Reading a Computed Interface: An Antibody Fv Against Bsl6731

Our target today is the Bsl6731 protein from Brevundimonas, and our binder is an antibody Fv, a VH paired with a VL. Nothing here has been measured: every structure and every effect on binding is a prediction.

Target sequence: MSDALPDRLSVDPDSPFHNAELLARGVGIRFKGEEKTNVEEYCVSEGWVRLAVGNRVDRRGKALTVKLQGPVEPFIKGE

Starting design: VH: QVQLQQPGAELVKPGASVKLSCKASGYTSKYYEMNWVKQRPGQGLEWIGNIFLLDGKTNYNERFKSKATLTVDTSSSTAYMQLSSLTSDDSAVYYCAREELLPDIGFYWGQGTLVTVSA VL: EIVMTQAAPSVPVTPGESVSISCRSSKSVLRSSLYSELYWFLQRPGQSPQLLIYRVSDRASGVPDRFSGSGSGTAFTLRISRVEAEDVGVYYCLQSTVDGSTFGAGTKLELK

Predicted starting complex, target first:
Amino acid sequence: MSDALPDRLSVDPDSPFHNAELLARGVGIRFKGEEKTNVEEYCVSEGWVRLAVGNRVDRRGKALTVKLQGPVEPFIKGE
Amino acid sequence: QVQLQQPGAELVKPGASVKLSCKASGYTSKYYEMNWVKQRPGQGLEWIGNIFLLDGKTNYNERFKSKATLTVDTSSSTAYMQLSSLTSDDSAVYYCAREELLPDIGFYWGQGTLVTVSA
Amino acid sequence: EIVMTQAAPSVPVTPGESVSISCRSSKSVLRSSLYSELYWFLQRPGQSPQLLIYRVSDRASGVPDRFSGSGSGTAFTLRISRVEAEDVGVYYCLQSTVDGSTFGAGTKLELK
Repeated sequence: MSDALPDRLSVDPDSPFHNAELLARGVGIRFKGEEKTNVEEYCVSEGWVRLAVGNRVDRRGKALTVKLQGPVEPFIKGE
Repeated sequence: QVQLQQPGAELVKPGASVKLSCKASGYTSKYYEMNWVKQRPGQGLEWIGNIFLLDGKTNYNERFKSKATLTVDTSSSTAYMQLSSLTSDDSAVYYCAREELLPDIGFYWGQGTLVTVSA
Repeated sequence: EIVMTQAAPSVPVTPGESVSISCRSSKSVLRSSLYSELYWFLQRPGQSPQLLIYRVSDRASGVPDRFSGSGSGTAFTLRISRVEAEDVGVYYCLQSTVDGSTFGAGTKLELK
């Protein structure tokens, strides 16, 4: 079917932007032209990524992240 | 480039405590963990624990929970590890290793402090 | 505790050959669905360890492209093409998860 990636995608299963089937195909993210591997969530139209801070968690037990602004290009790995 | 300064050696008596320092110089981000690693002569690397700068929270290898205490002084860019109740088994080189997490990954090692526990 | 196994304690090699060093974890070290915090270090004789590879396959700054990492989940490989004399030393993998970090026991690369 379509290989188009959504505008926004999250690895958090509790997020409304989670898509386990799509994530299982292997999603890569280029941020400001460079591939990043610690991306927990992205949004193309708003131009940001949330990067994991190592293995640290917030007070809810979710990954601690930092939001960085810039151009985002998601892609399916292996294409 | 981050550089880590550790004292070269510490000679201590059994039963005492020692506080090892690791001073960072050069630019660093606020998103880093300081790791501490033990290496006995001729043996491999053993992870002791780490401390996250931003909130001071620690993770310890279970084997070292009652032996090591990790702290950080952000005003002086110095991390510390206190080793308590020293025995001959604690004689080793102890490395600090600064793990930079954002925006880019870095992993920088000190030269190590040789701790010798001798009566 | 996650145990990291480097099955080969030493690997003899002739300069110019390619070699692979394995590291296997007792549990998955995959963080979420996107990456694993898995490092490779080289410790040359008499020196501190140095970072070669982070996040399974990313080369650290200044590391030659003859070093490459691969793997996923529980099985990871460091590949060294065209081994040089300066590559002699002990190679360690390190996993990092929310429960802490664990080194493998090391694999010594030796020239024949």

Numbers run sequentially along each chain. In the starting model, VH covers a greasy patch on the target: Y31, L101 and L102 pack around V53, with V66 and L51 close by, and F52 adds L64. Beside that patch sits the target's R56, which meets E33, N50 and the backbone of K57. VH D104 forms a salt bridge with the target's K36. VL takes the more polar side. Its R31 and S96 hydrogen-bond to N55, R55 reaches N38, S32 reaches E40, Y35 packs on T37 and N38, and L34 packs on V11 and V39.

The first variant pairs VH G106I, in CDR-H3, with VL D99Q, in CDR-L3. Computed binding goes up a lot, and this variant becomes the parent. Neither position steadily touches the target, before or after. The new contacts appear elsewhere in VL, where Y35 hydrogen-bonds to E40 and D58 to T37. The model doesn't show which replacement matters, or why.

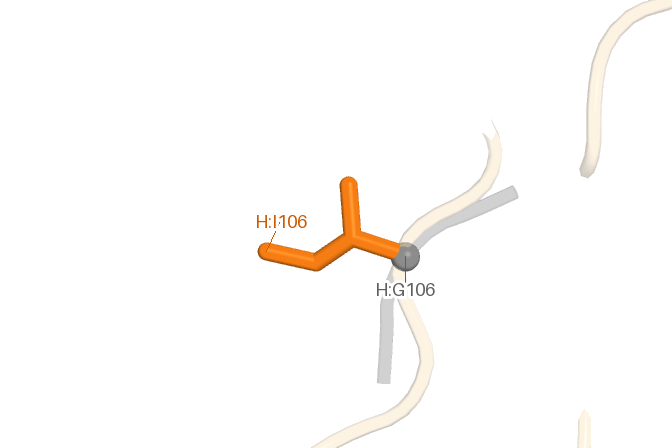
VH G106I, with the old side chain in gray and the new one in orange; target residues would be blue, but none is close enough to be drawn. Dashes in these pictures mark polar contacts in a single prediction; only those that persist from model to model count as bonds in the text.

Next come two VL replacements, R55N in CDR-L2 and S96V in CDR-L3. Computed binding drops a long way, and the parent stays. R55 had packed on N38 and hydrogen-bonded to it; N55 hydrogen-bonds to T37 instead. S96 had hydrogen-bonded to the target's N55, while V96 only grazes it, probably because valine's side chain has no polar group to offer. VL R31 moves from N55 to a salt bridge with E40, which evidently doesn't make up the difference.

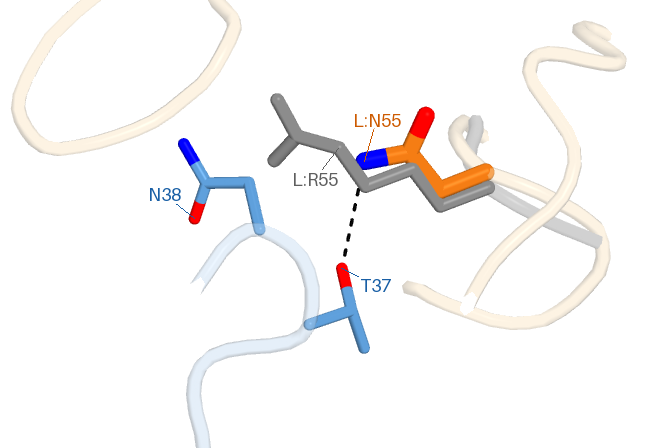
VL R55N beside T37 and N38 of the target.

Now VH E33D in CDR-H1, together with VL L34G in CDR-L1. Computed binding stays about level, so the parent is kept. D33 loses the packing on R56 but holds the salt bridge, as we'd expect when the negative charge is preserved. G34 gives up the contact with V11, and neighboring S33 picks it up, along with a hydrogen bond to E40. Y35 loses its own bond to E40.

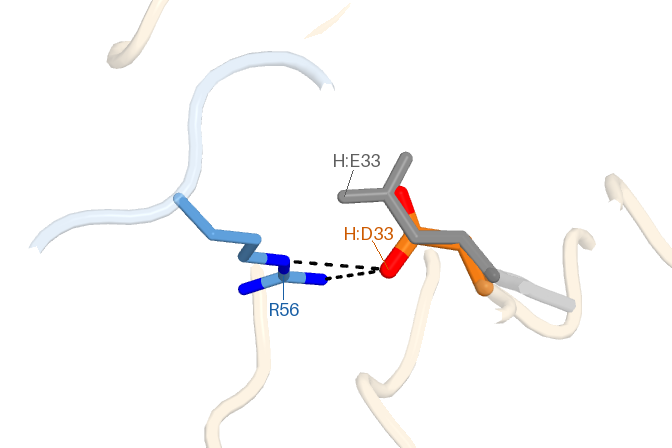
VH E33D facing R56 of the target.

The following variant joins VH P103Y with VL S33I + Y35P. Computed binding goes down, and the parent stands. Two of the newcomers do find greasy partners: Y103 packs on L51 and L68, and I33 on V11 and L23. P35, though, keeps only T37, losing N38 and the hydrogen bond to E40. Proline's side chain has no polar group, which may be part of the cost. VH L102 also comes off V53.

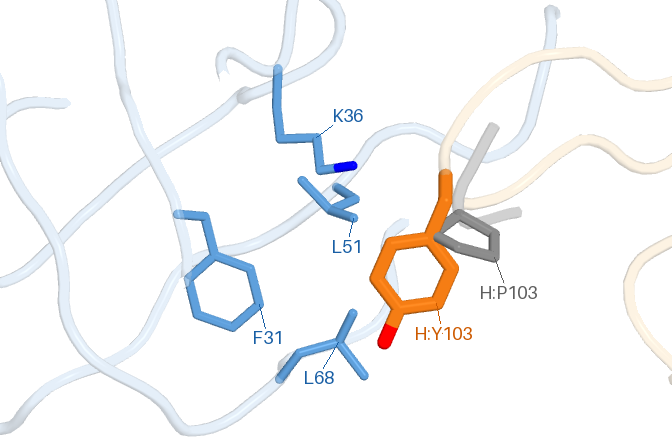
VH P103Y near F31, K36, L51 and L68 of the target.

Then there's VH D104P, in CDR-H3, with VL E37S, in CDR-L1. Computed binding falls again, and we keep the parent. D104 sits between opposite charges on the target, close to E34 but in a salt bridge with K36. Uncharged P104 can't form that bridge, a plausible reason for the loss. VL position 37 just brushes N55 either way. Contacts also disappear elsewhere, including the hydrogen bonds from Y35 to E40 and from R55 to N38.

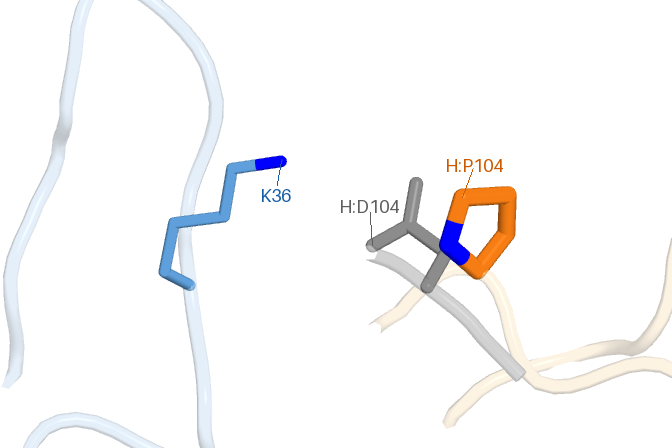
VH D104P beside K36 of the target.

Staying in VH, we try T58I + L102P. Computed binding goes down, and the parent doesn't change. Here the contacts don't tell us why. Position 58 has no steady partner in either version, and P102 still packs on L51, V53 and V66, just as L102 did.

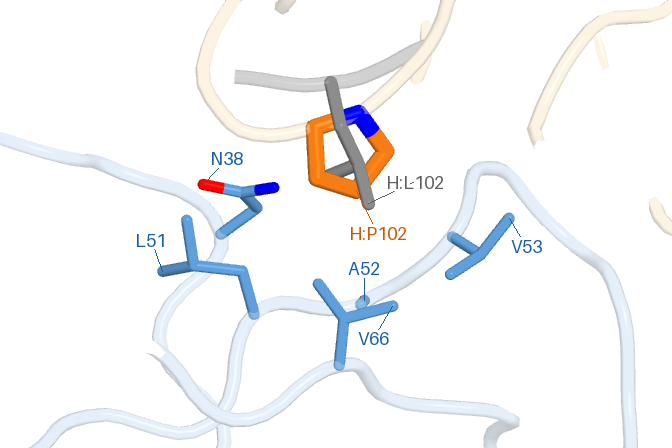
VH L102P among N38, L51, A52, V53 and V66 of the target.

The next variant carries VH K57H and VL R55V + T97H. Computed binding falls sharply, and the parent remains. The model no longer settles on a trustworthy arrangement, so there are no new contacts to read. In the parent, K57's backbone bonds to R56, R55 holds N38, and T97 sits at the edge of N55. Valine can't replace arginine's hydrogen bond, but any of the three replacements could be at fault.

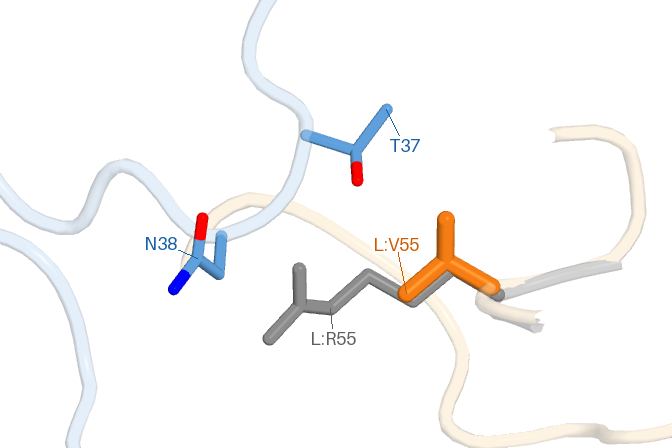
VL R55V, laid onto the earlier design's pose, near T37 and N38 of the target.

Now VH E33Q with VL Y35R, one in CDR-H1 and one in CDR-L1. Computed binding goes up, and we have a new parent. Q33 trades the salt bridge with R56 for a hydrogen bond. R35 leaves T37, N38 and E40 and packs on N55, V57 and A63, while its backbone bonds to N55. Arginine's length and broad polar end may help it cover that stretch. Some contacts are lost, such as the K57 backbone bond to R56, so the gain belongs to the pair.

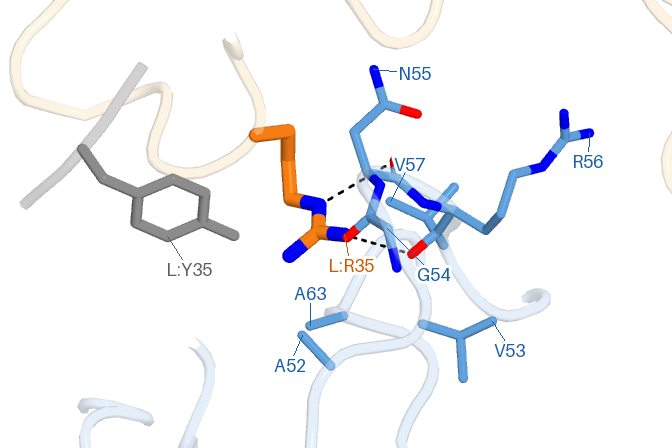
VL Y35R, with the old binder laid onto the new pose, near A52, V53, G54, N55, R56, V57 and A63 of the target.

From this parent, VL takes R35K + S96R. Computed binding goes down, and the parent holds. K35 swings back to T37 and N38, leaving N55, V57 and A63. It has arginine's charge but a smaller end group, which may be why it doesn't cover the same surface. R96, meanwhile, merely skims N55, where S96 had a hydrogen bond.

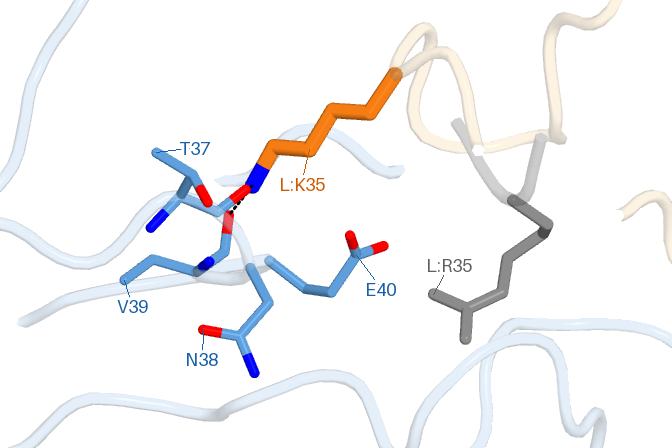
VL R35K, with the old binder laid onto the new pose, near T37, N38, V39 and E40 of the target.

Three VH replacements come next: Y31F + N59H + L102D. Computed binding drops heavily, the parent stays, and the model gives no dependable pose. In the parent, Y31 packs on V53 and V66, and L102 on those two plus L51. Placing the charge of D102 against such greasy residues is a likely problem, though the other two replacements aren't cleared.

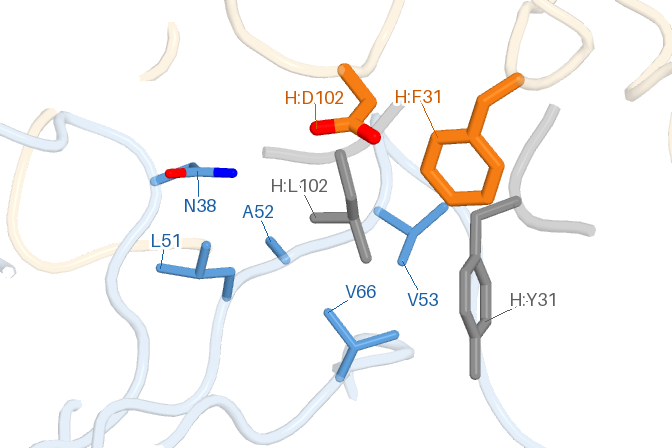
VH L102D and Y31F near N38, L51, A52, V53 and V66 of the target.

VH is also the site of L54T + P103Q + D104S. Computed binding falls far, and the parent is unchanged. Q103 gains a hydrogen bond to K36, but S104 touches nothing steadily. Serine carries no charge, so the salt bridge to K36 is gone, and one hydrogen bond may be a poor exchange. T54 also loses a faint touch on L64.

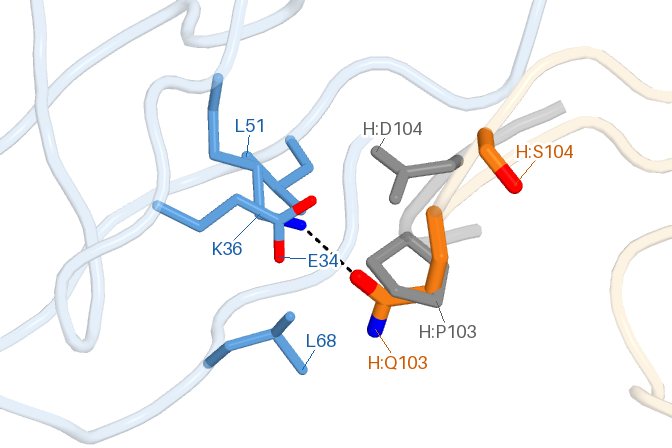
VH P103Q and D104S near E34, K36, L51 and L68 of the target.

Another VH trio follows, N59T + L101S + D104G. Computed binding again drops a long way, and we hold on to the parent. No reliable pose emerges. The parent's L101 packs on V53 and its D104 pairs with K36; small, polar serine and uncharged glycine are poorly suited to those two jobs. The trio can't be split to say which counts most.

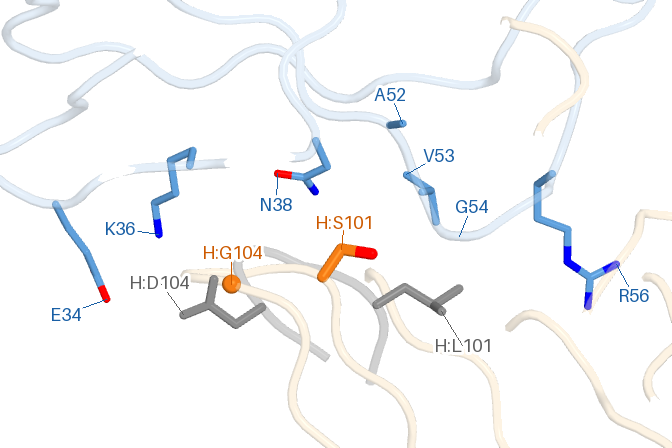
VH L101S and D104G near E34, K36, N38, A52, V53, G54 and R56 of the target.

Back in VL, we make D58E + S96Y. Computed binding goes down, and the parent stays. E58 still packs on T37 but loses its hydrogen bond, and Y96 packs on N55 rather than bonding to it. Tyrosine's bulk may contribute, since the whole pose shifts. VH Q33 gains N55 and K57's backbone regains R56, yet the prediction is still poorer.

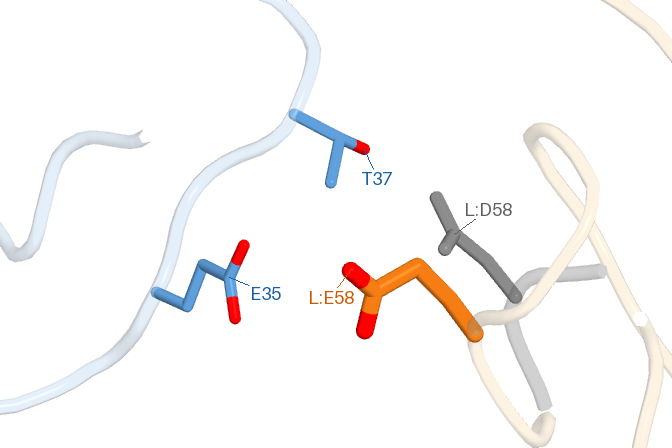
VL D58E near E35 and T37 of the target.

Here's VH N59D, in CDR-H2, with VL E37T. Computed binding goes down, and the parent keeps its place. That's a puzzle, because D59 forms a new salt bridge with R56, and T37 of VL still brushes the target's N55. The contacts don't account for the drop, and they remind us that an added salt bridge guarantees nothing.

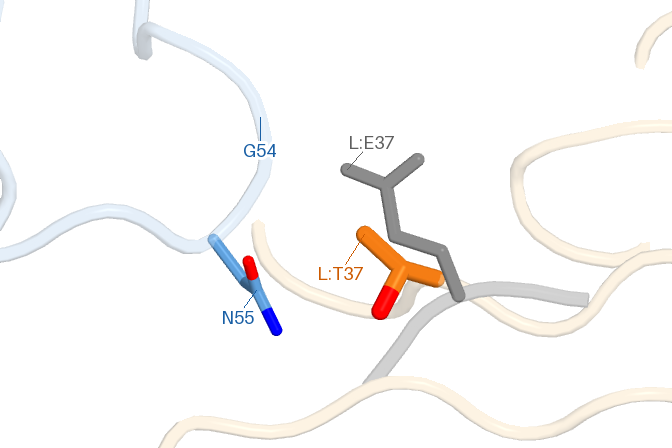
VL E37T near G54 and N55 of the target.

Two valines now enter VH, as Y31V + L102V. Computed binding barely moves, and the parent is retained. V31 keeps V53 but loses V66; V102 keeps V53 and V66 but loses L51. The side chains are smaller but still greasy, which probably explains why the patch tolerates them together.

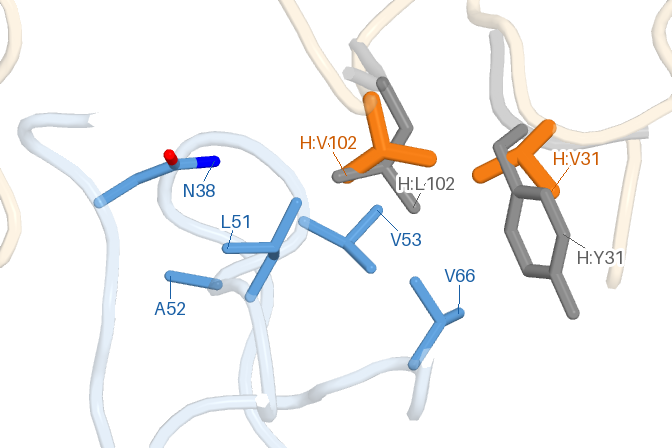
VH L102V and Y31V near N38, L51, A52, V53 and V66 of the target.

VH Y31K + D104E comes after that. Computed binding falls steeply, the parent stays, and the pose can't be trusted. K31 would bring a positive charge to V53 and V66, a likely mismatch. E104 keeps the negative charge that faces K36, so either charge alone isn't enough there or K31 does the damage; this pair can't tell us.

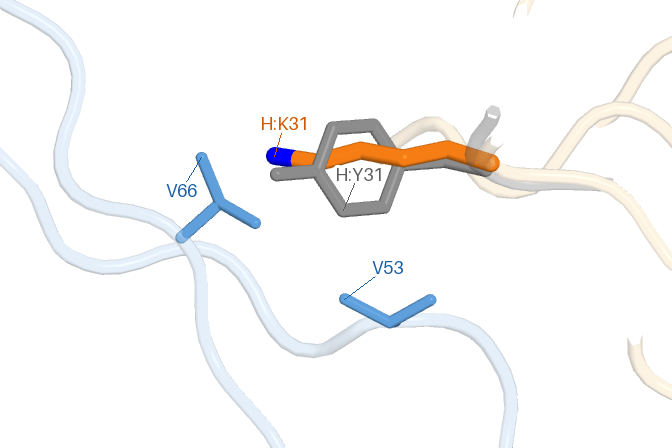
VH Y31K, laid onto the earlier design's pose, near V53 and V66 of the target.

Then VL receives L30Q + E37D + G100T. Computed binding goes up, and this variant replaces the parent. The three positions themselves do little: Q30 touches nothing, while D37 and T100 only graze N55. Elsewhere, VH Q33 adds a hydrogen bond to N55, K57's backbone bonds to R56, and L101 packs on G54, while S96 and T97 of VL each lose a bond to N55. Why the balance improves isn't clear from this.

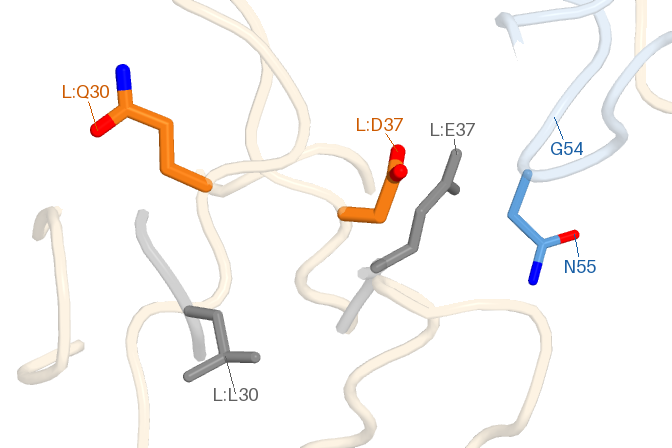
VL E37D and L30Q near G54 and N55 of the target.

That last variant is the overall best, with computed binding far above the starting design. It carries VH E33Q + G106I and VL L30Q + Y35R + E37D + D99Q + G100T.

Best design: VH: QVQLQQPGAELVKPGASVKLSCKASGYTSKYYQMNWVKQRPGQGLEWIGNIFLLDGKTNYNERFKSKATLTVDTSSSTAYMQLSSLTSDDSAVYYCAREELLPDIIFYWGQGTLVTVSA VL: EIVMTQAAPSVPVTPGESVSISCRSSKSVQRSSLRSDLYWFLQRPGQSPQLLIYRVSDRASGVPDRFSGSGSGTAFTLRISRVEAEDVGVYYCLQSTVQTSTFGAGTKLELK

In its model, VL R35 now makes a salt bridge with E40, hydrogen-bonds to the backbone of G54 and packs on N38. The backbones of S96 and Q99 both bond to N55.

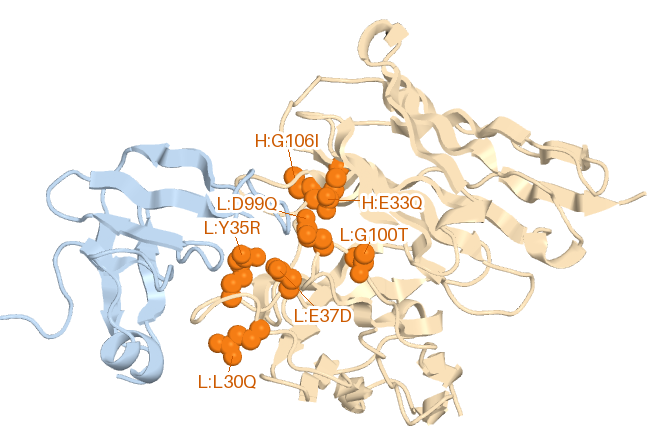
The whole final complex, target in pale blue and binder in pale orange, with side chains that differ from the start shown as orange spheres.

So what does this target want from a binder, as far as the predictions go? Around V53, V66 and L51, they favor greasy side chains at VH 31, 101 and 102. Valine is tolerated at 31 and 102 together; variants with a charge at either, or serine at 101, do badly, always in company. Greasiness isn't the whole story, since the variant with P102 loses too.

Opposite K36, keep D104 in VH. Proline, serine, glycine and even glutamate all appear in losing variants, though never alone. Near R56, VH 33 is more forgiving: aspartate holds level and glutamine is part of a gain, so a polar partner seems to serve as well as a charged one.

In VL, arginine is favored at 35, where proline and lysine sit in poorer variants. Keep R55 for T37 and N38, D58 for T37, and small S96 beside N55; every variant that changes them loses, again with other replacements aboard. Finally, don't judge by contacts alone. Some of the gains come with replacements that hardly touch the target, and a new salt bridge at VH 59 comes with a loss.